A serine in a DSL motif, the point at which carrier domains typically hold their phosphopantetheine arm, marks the helical site examined here. The target is a carrier domain-containing protein from an unclassified Azospirillum, possibly one domain of the full protein, and the binder is an antibody Fv. All structures and outcomes come from computer prediction, and real binding may differ.

Target sequence: MIVTQLVATVLKVEPSSVTSETSMKTTPEWDSLRHMELILAIEDRFGLILDGDEIACMTTVGSIHDVLRLKGVMQ

Starting design: VH: EVQLVQSGAEVKKPGESLRISCKGSGYTFTMFDISWVRQMPGKGLEWMGRIDPEDSDTNYSPSFQGHVTLSADKSISTAYLQWSSLKASDTAIYYCARSIKGFGGTFDSWGQGTLVTVSS VL: DIQMTQSPSSLSASVGDRVTITCRASQSIKRFLNWYQQKPGKAPKLLIYAANRLQSGVPSRFSGRLSGTDFTLTISSLQPEDFATYYCQQFISTPYTFGQGTKVEIK

The two are predicted to dock like this:
Amino acid sequence: MIVTQLVATVLKVEPSSVTSETSMKTTPEWDSLRHMELILAIEDRFGLILDGDEIACMTTVGSIHDVLRLKGVMQ
Amino acid sequence: EVQLVQSGAEVKKPGESLRISCKGSGYTFTMFDISWVRQMPGKGLEWMGRIDPEDSDTNYSPSFQGHVTLSADKSISTAYLQWSSLKASDTAIYYCARSIKGFGGTFDSWGQGTLVTVSS
Amino acid sequence: DIQMTQSPSSLSASVGDRVTITCRASQSIKRFLNWYQQKPGKAPKLLIYAANRLQSGVPSRFSGRLSGTDFTLTISSLQPEDFATYYCQQFISTPYTFGQGTKVEIK
Repeated sequence: MIVTQLVATVLKVEPSSVTSETSMKTTPEWDSLRHMELILAIEDRFGLILDGDEIACMTTVGSIHDVLRLKGVMQ
Repeated sequence: EVQLVQSGAEVKKPGESLRISCKGSGYTFTMFDISWVRQMPGKGLEWMGRIDPEDSDTNYSPSFQGHVTLSADKSISTAYLQWSSLKASDTAIYYCARSIKGFGGTFDSWGQGTLVTVSS
Repeated sequence: DIQMTQSPSSLSASVGDRVTITCRASQSIKRFLNWYQQKPGKAPKLLIYAANRLQSGVPSRFSGRLSGTDFTLTISSLQPEDFATYYCQQFISTPYTFGQGTKVEIK
């Protein structure tokens, strides 16, 4: 999964440890600095400009998928 | 449409208390932090602190720690900036601004500002 | 605290000019820098976030670049509505700090 790989790369964790339930609240590696880097990596990977309301929703791997689906860049 | 509407201008004397408000609309209020920013007459911008309206978690700039109190009432989508004892040097325009949780220092929407004048 | 130093403090320009404003951080802030526009009597407006990302609804004549601790805001062809004061602001760590501002005036 592209999102899983991006999350694992930015957070510097094993890809196998990343699930749709992986969240900013429960993952110590996912601090505010890494969050900013992750949002920027997603924008670069999918050619997007995300607004504040979209970004505010993107605090779990599952919700990242949901935003990307709404933007039409994911199945 | 995202809007932050602040309470009106205030004229106060040194030593008086004051609470000003910032009401958010057009978005889910608890999904964003509210920061307060001071602009003294003819000067630049100073970040004062932020509050998470969901759980009232706050951070203050050291320059304002102990001088102001931030609070929020999420049931009416409103954040507050409060002084227990105003000083003449508190004369300024005060802006509220929202920022994305976990993305804390990017202010993508601002209130119109509240002028506070403190003079004897 | 991280000091943000803007230059110039003011400049005069004509409609259609290319305008460049510089902001220097006192230490590494990576790309965690925003640019704001403020017109007299109005609140600041976010133009660019994370050094070079254009905020939604902001005209494409605005752009940002970074090199080390030096950041620039460029207006490729100045328009009448662009006469304002511009602020940079770091957001890598609290307290978040702003530059002193650059006033862009009509020549």

Numbering is sequential along each chain and follows no antibody scheme. Binder residues carry the prefix VH or VL, and residues without a prefix belong to the target. The site has a nonpolar stretch formed by L33, M36, I39 and L40, with R34, E37, E43 and D44 nearby, and a patch formed by G52, D53, I55 and A56. In the starting design, VL mainly covers the nonpolar stretch, VH CDR-H1 covers the patch, and CDR-H3 reaches both.

The first variant carries VH F103N, replacing a CDR-H3 ring that packs against the target's H35, M36 and I39. It is predicted to bind about as well as the starting design, which remains the running best. The asparagine gives up that packing and forms a backbone hydrogen bond with S32, while VL Y49 comes into contact with M36. These gains may offset the loss of the ring.

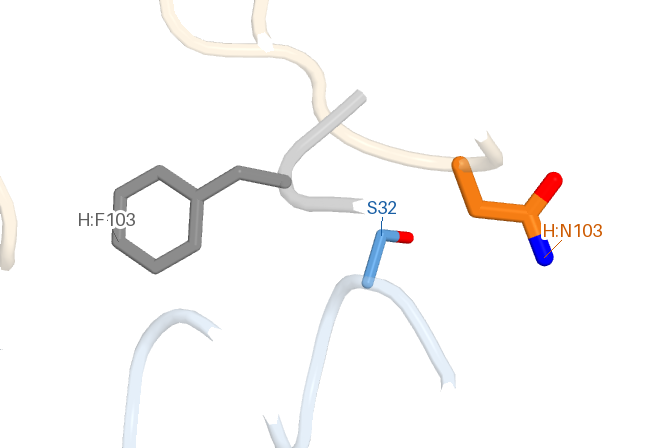
VH F103N near target S32, with the old binder laid onto the new pose, the old side chain in gray, the new one in orange and the target residue in blue. In every panel, a dashed line is a polar contact in that particular model; the text follows the consensus of the predictions, so the two can differ.

VH I100F and VH D108N are made together in CDR-H3, where the isoleucine rests on G52, I55 and A56 and the aspartate only grazes G52. The pair is predicted to bind worse and is dropped. The model cannot place this variant on the target with confidence, so no new contacts can be read. A rigid ring may be too bulky for the isoleucine's place, but the lost charge at VH 108 could also be responsible.

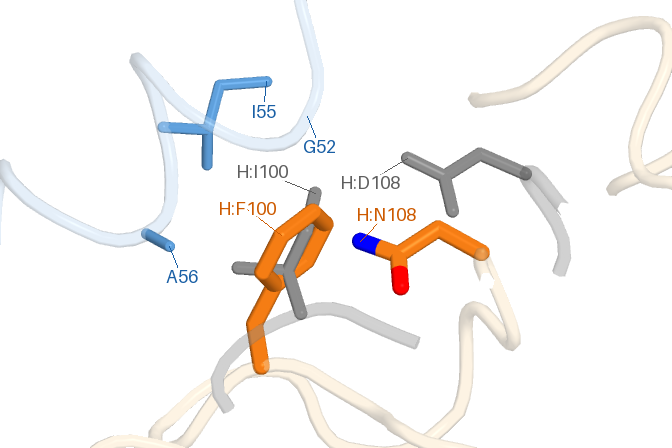
VH I100F and VH D108N, shown with target G52, I55 and A56.

In CDR-L3, VL I92Y changes a residue that lies against L33. Predicted binding is essentially unchanged, and the edit is not kept. The tyrosine lies against the same leucine, which suggests that either side chain supplies enough nonpolar surface and that the larger ring finds nothing further to use.

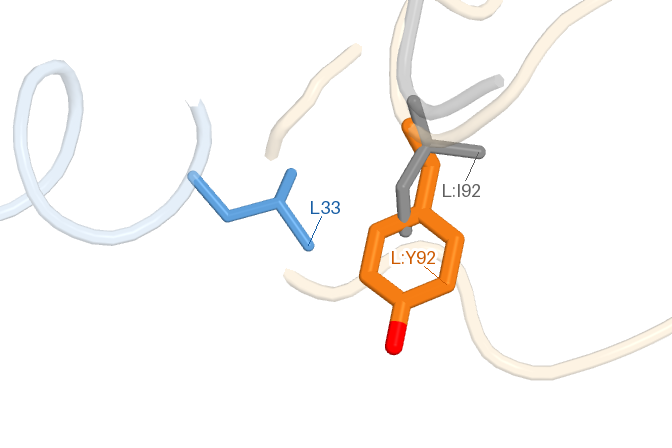
VL I92Y beside target L33.

The next variant combines VH F32Y with VH I100N. The CDR-H1 phenylalanine contacts G52, D53 and A56, sharing the patch with the isoleucine on G52, I55 and A56. This design is predicted to bind worse than the running best and is set aside. It has no reliable pose. Both edits add polar groups over largely nonpolar surface, where shedding water may be costly, but their effects cannot be separated.

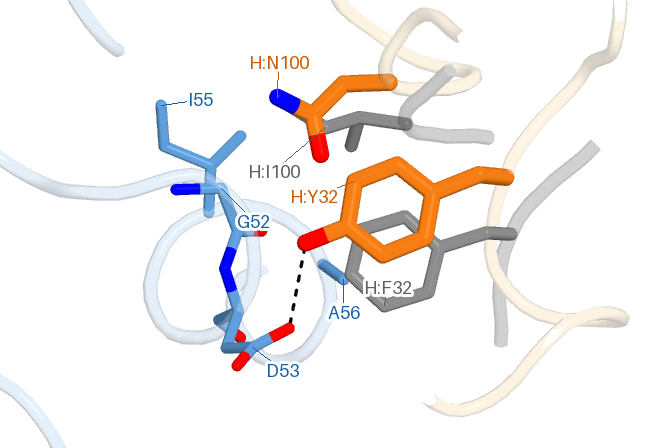
VH F32Y and VH I100N with target G52, D53, I55 and A56.

VH G102S adds a small side chain to a CDR-H3 glycine that makes only glancing contact with M24, S32, H35 and M36. The variant is predicted to bind no better and no worse, so the glycine stays. The serine packs against M24. There is evidently room for a side chain here, although this contact alone seems too modest to matter.

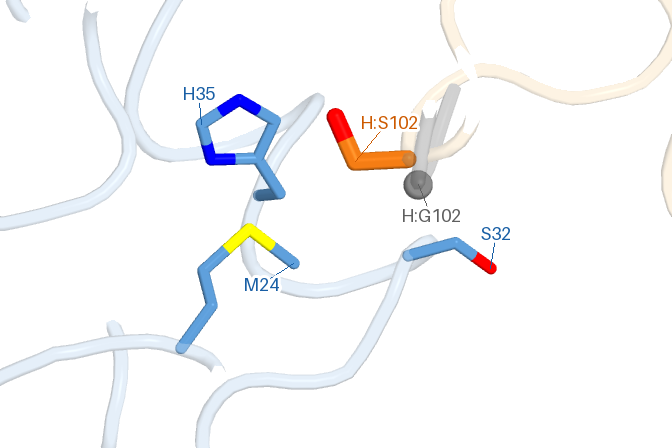
VH G102S near target M24, S32 and H35.

VH R98G and VH G102P together replace an arginine that forms a salt bridge with D53 and the same lightly engaged glycine. The result is predicted to bind worse, and neither edit is retained. No dependable pose emerges. Removing the arginine takes away a charge pair and loosens the base of CDR-H3, while proline restricts the backbone near its tip, so either could disturb the loop.

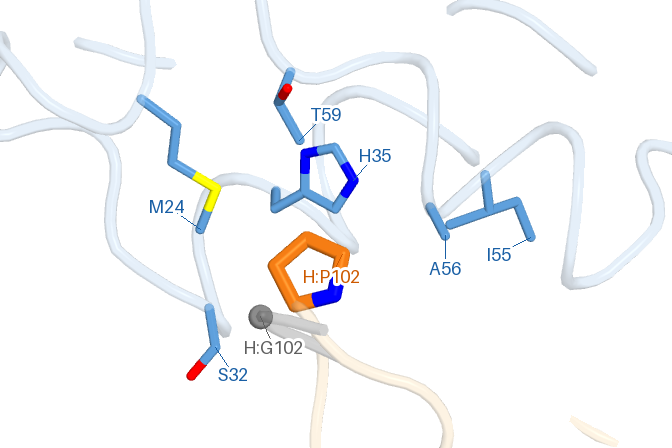
VH G102P with target M24, S32, H35, I55, A56 and T59.

On the other chain, VL F32H and VL A50V alter a CDR-L1 ring that covers L33 and M36 and a CDR-L2 alanine that touches L40. Compared with the running best, still the starting design, the variant is predicted to bind worse. Its placement is too uncertain to describe contacts. Histidine may be too polar for this stretch, or valine may crowd L40, and the pair does not distinguish these explanations.

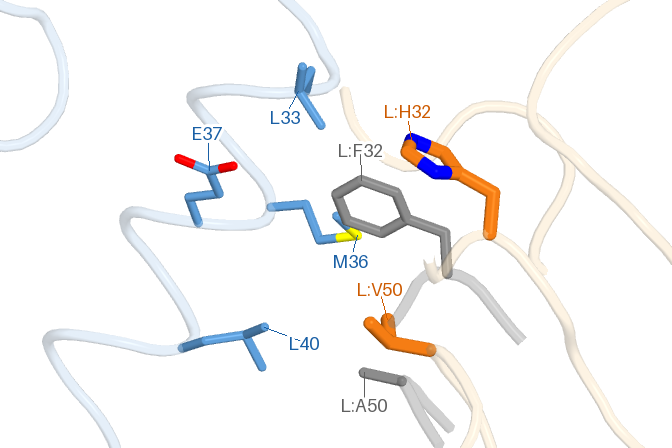
VL F32H and VL A50V with target L33, M36, E37 and L40.

VL F91L swaps the CDR-L3 ring on M36 for an aliphatic side chain. It is predicted to bind about equally well and is not carried forward. The leucine keeps the contact with M36, suggesting that a nonpolar group suffices here without being aromatic.

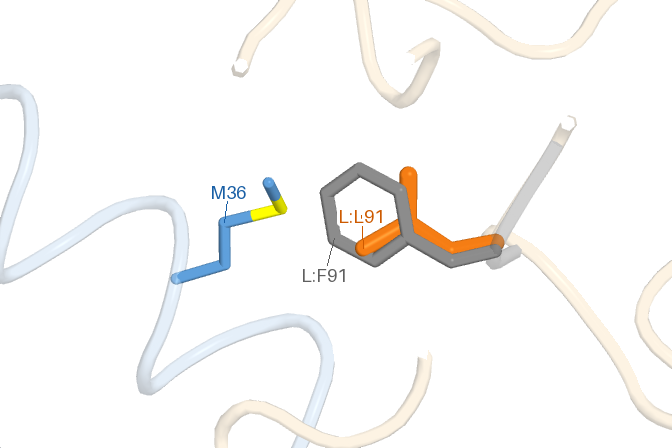
VL F91L against target M36.

VH G102N returns to the glycine that brushes M24, S32, H35 and M36. This variant is predicted to bind better and becomes the running best. The asparagine packs against both M24 and S32, and a backbone hydrogen bond forms with S32. Serine at this position packed only on M24, so the longer polar side chain probably fills the space more fully and may help settle the loop against the target.

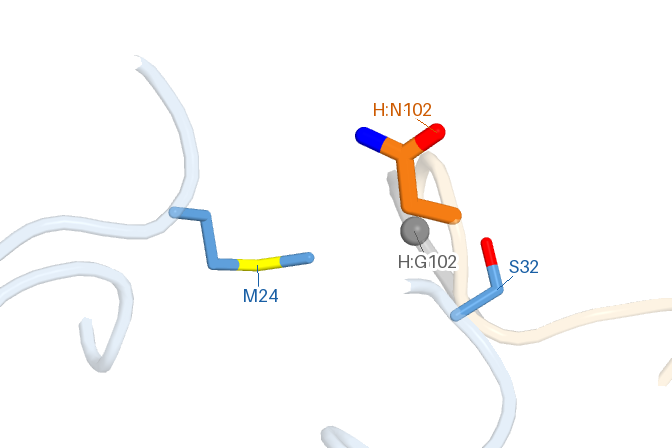
VH G102N beside target M24 and S32.

With VH N102 in place, VH F103Y adds a hydroxyl to the ring that now contacts H35, M36, I39 and I55. The prediction shows no clear change in binding, and the running best stands. The tyrosine holds M36, I39 and I55 but no longer packs on H35. Its hydroxyl gains no hydrogen bond to the target and appears to be merely tolerated.

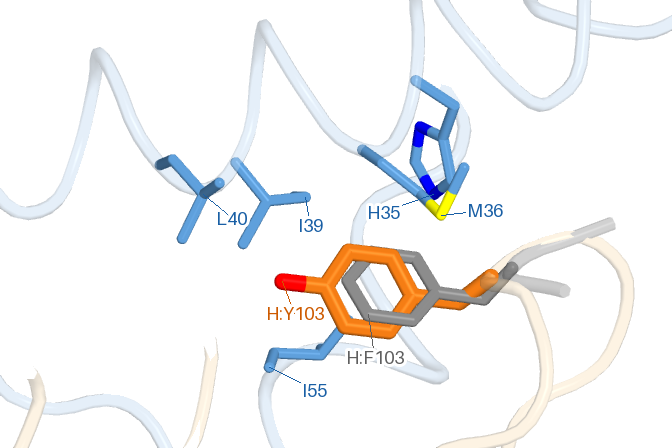
VH F103Y with target H35, M36, I39, L40 and I55.

Another variant pairs VH F103Y with VL K30E. The phenylalanine again starts on H35, M36, I39 and I55, and the CDR-L1 lysine forms a salt bridge with E37. This combination is predicted to bind far better, and both edits enter the running best. The tyrosine keeps the ring's contacts, while the glutamate forms a salt bridge with R34 despite lying close to the like charge of E37. VL F91 gains L33, whereas the contacts of VH F32 with A56, VH R98 with D53 and VL R31 with L40 are lost.

Because VH F103Y alone made little difference, the gain points to VL K30E, at least alongside the tyrosine. A plausible reading is that pairing with R34 draws the Fv into a more favorable position over the nonpolar stretch.

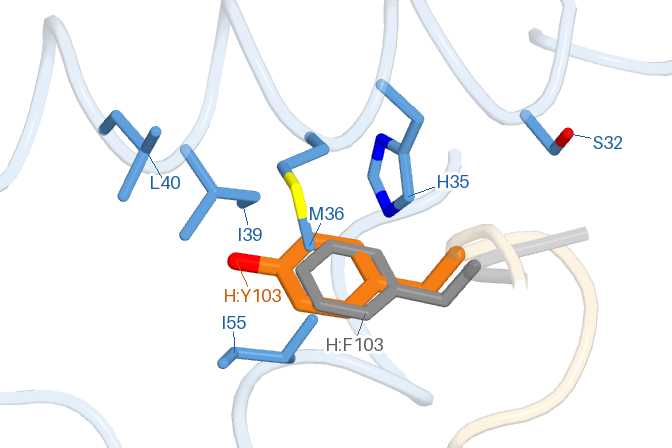
VH F103Y with target S32, H35, M36, I39, L40 and I55.

VH Y103F, which reverts the ring on H35, M36, I39 and I55, is then combined with VL S93G at a CDR-L3 position with no stable target contact. The variant is predicted to bind worse and is discarded. The phenylalanine touches the same residues, and the glycine makes no lasting contact. The contacts lost in the preceding variant return, while VL F32 loses E37 and VL F91 loses L33. The edited residues' own contacts do not explain the decline. Glycine may loosen CDR-L3, or the tyrosine may matter once VL E30 is present.

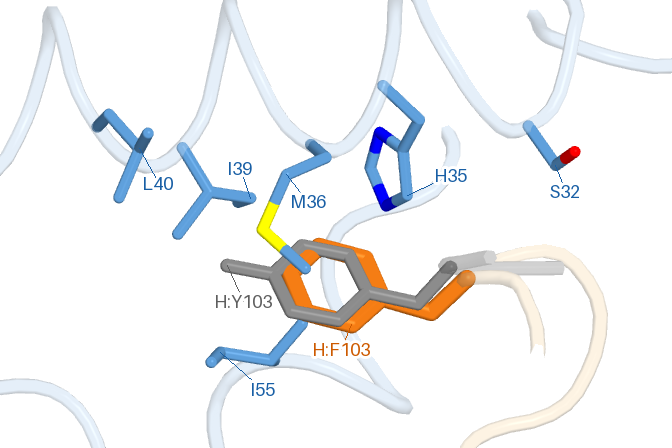
VH Y103F with target S32, H35, M36, I39, L40 and I55.

VL R53F replaces a CDR-L2 arginine that lies along L40 and forms a salt bridge with D44. The edited Fv is predicted to bind worse, so the arginine is retained. The ring still packs on L40, and VL F32 picks up R34, but the salt bridge is gone. Arginine probably suits this boundary because its aliphatic stem covers the leucine while its charged tip meets the acidic residue beyond.

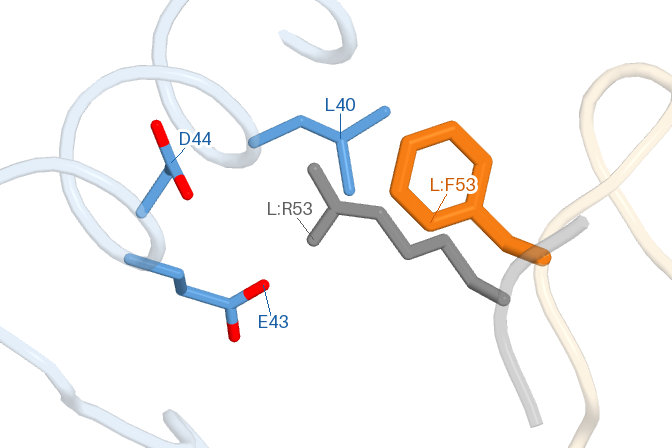
VL R53F near target L40, E43 and D44.

VH I100M, made on its own, changes the isoleucine on G52, I55 and A56. Although the chemistry is similar, it is predicted to bind far worse and is not adopted. The methionine keeps G52 and A56 but loses I55, and VH Y103 loses I39. The return of the VH R98 salt bridge with D53, and added contacts of VL R31 with L40 and VL Y49 with M36, do not compensate. The compact, branched shape of isoleucine likely both fits the patch and supports the neighboring CDR-H3 packing. This reading also agrees with the earlier phenylalanine and asparagine variants, though each carried a second edit.

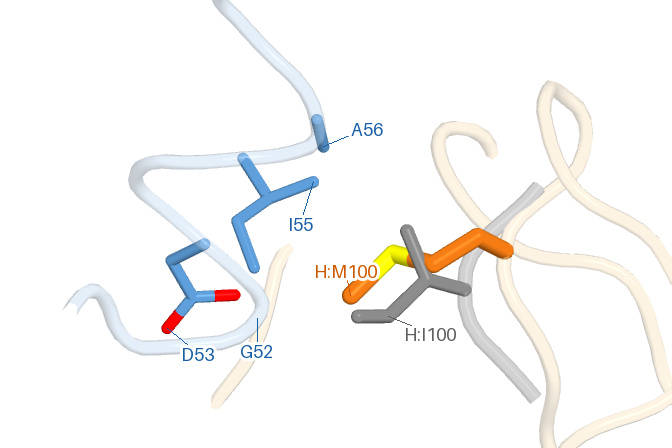
VH I100M with target G52, D53, I55 and A56.

In CDR-H1, VH M31N replaces a methionine that, in the running best, packs on A56. The variant is predicted to bind better and takes over as the running best. The asparagine keeps A56 and adds a hydrogen bond to D53, and VH T28 gains a backbone hydrogen bond with the same aspartate. The shorter, polar side chain probably lets the loop engage a carboxylate that no longer has VH R98 as its partner.

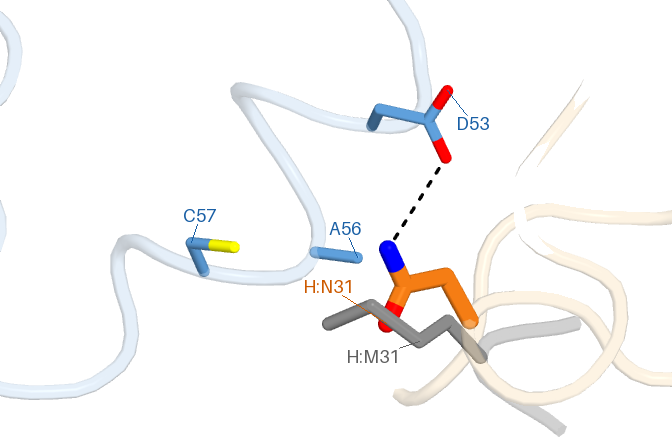
VH M31N near target D53, A56 and C57.

This design is the best overall. It carries VH M31N, VH G102N, VH F103Y and VL K30E, has a confidently modelled interface, and is predicted to bind far better than the starting design.

Final design: VH: EVQLVQSGAEVKKPGESLRISCKGSGYTFTNFDISWVRQMPGKGLEWMGRIDPEDSDTNYSPSFQGHVTLSADKSISTAYLQWSSLKASDTAIYYCARSIKNYGGTFDSWGQGTLVTVSS VL: DIQMTQSPSSLSASVGDRVTITCRASQSIERFLNWYQQKPGKAPKLLIYAANRLQSGVPSRFSGRLSGTDFTLTISSLQPEDFATYYCQQFISTPYTFGQGTKVEIK

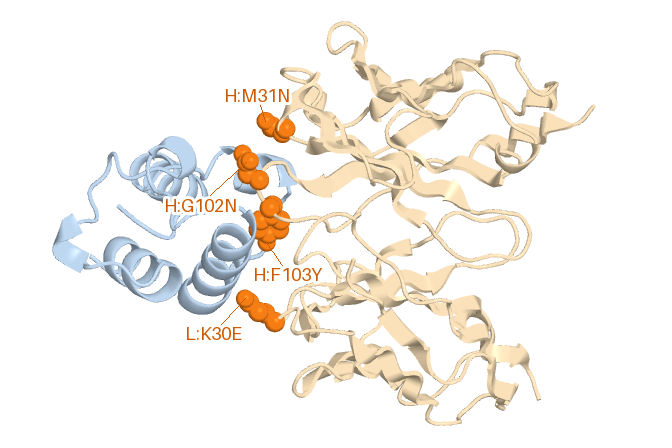
The whole final complex, with the target in pale blue, the binder in pale orange and the side chains that differ from the start as orange spheres.

The predictions favor a binder that covers the target's nonpolar surface and matches the charged residues around it. VH I100 on G52, I55 and A56 appears the most sensitive to shape, with VH F32 beside it on G52. VH Y103 spans H35, M36, I39 and I55, while VL F32 and VL F91 cover L33 and M36. There is some latitude, since leucine at VL 91, tyrosine at VL 92 and even asparagine at VH 103 leave predicted binding similar in the starting background. Asparagine is favored at VH 102, where the final model retains the packing on M24 but not the hydrogen bond with S32.

Around this core, the predictions favor glutamate at VL 30 for R34, arginine at VL 53 for L40 and D44, and hydrogen bonding to D53 from VH N31 and VH T28. The VH R98 salt bridge with D53 appears dispensable. They disfavor methionine at VH 100 and an uncharged ring at VL 53. More tentatively, because these edits were tested only in pairs, they argue against bulky or polar residues at VH 100, added polarity at VH 32 or VL 32, more bulk at VL 50, and new glycines or prolines in the CDR3 loops.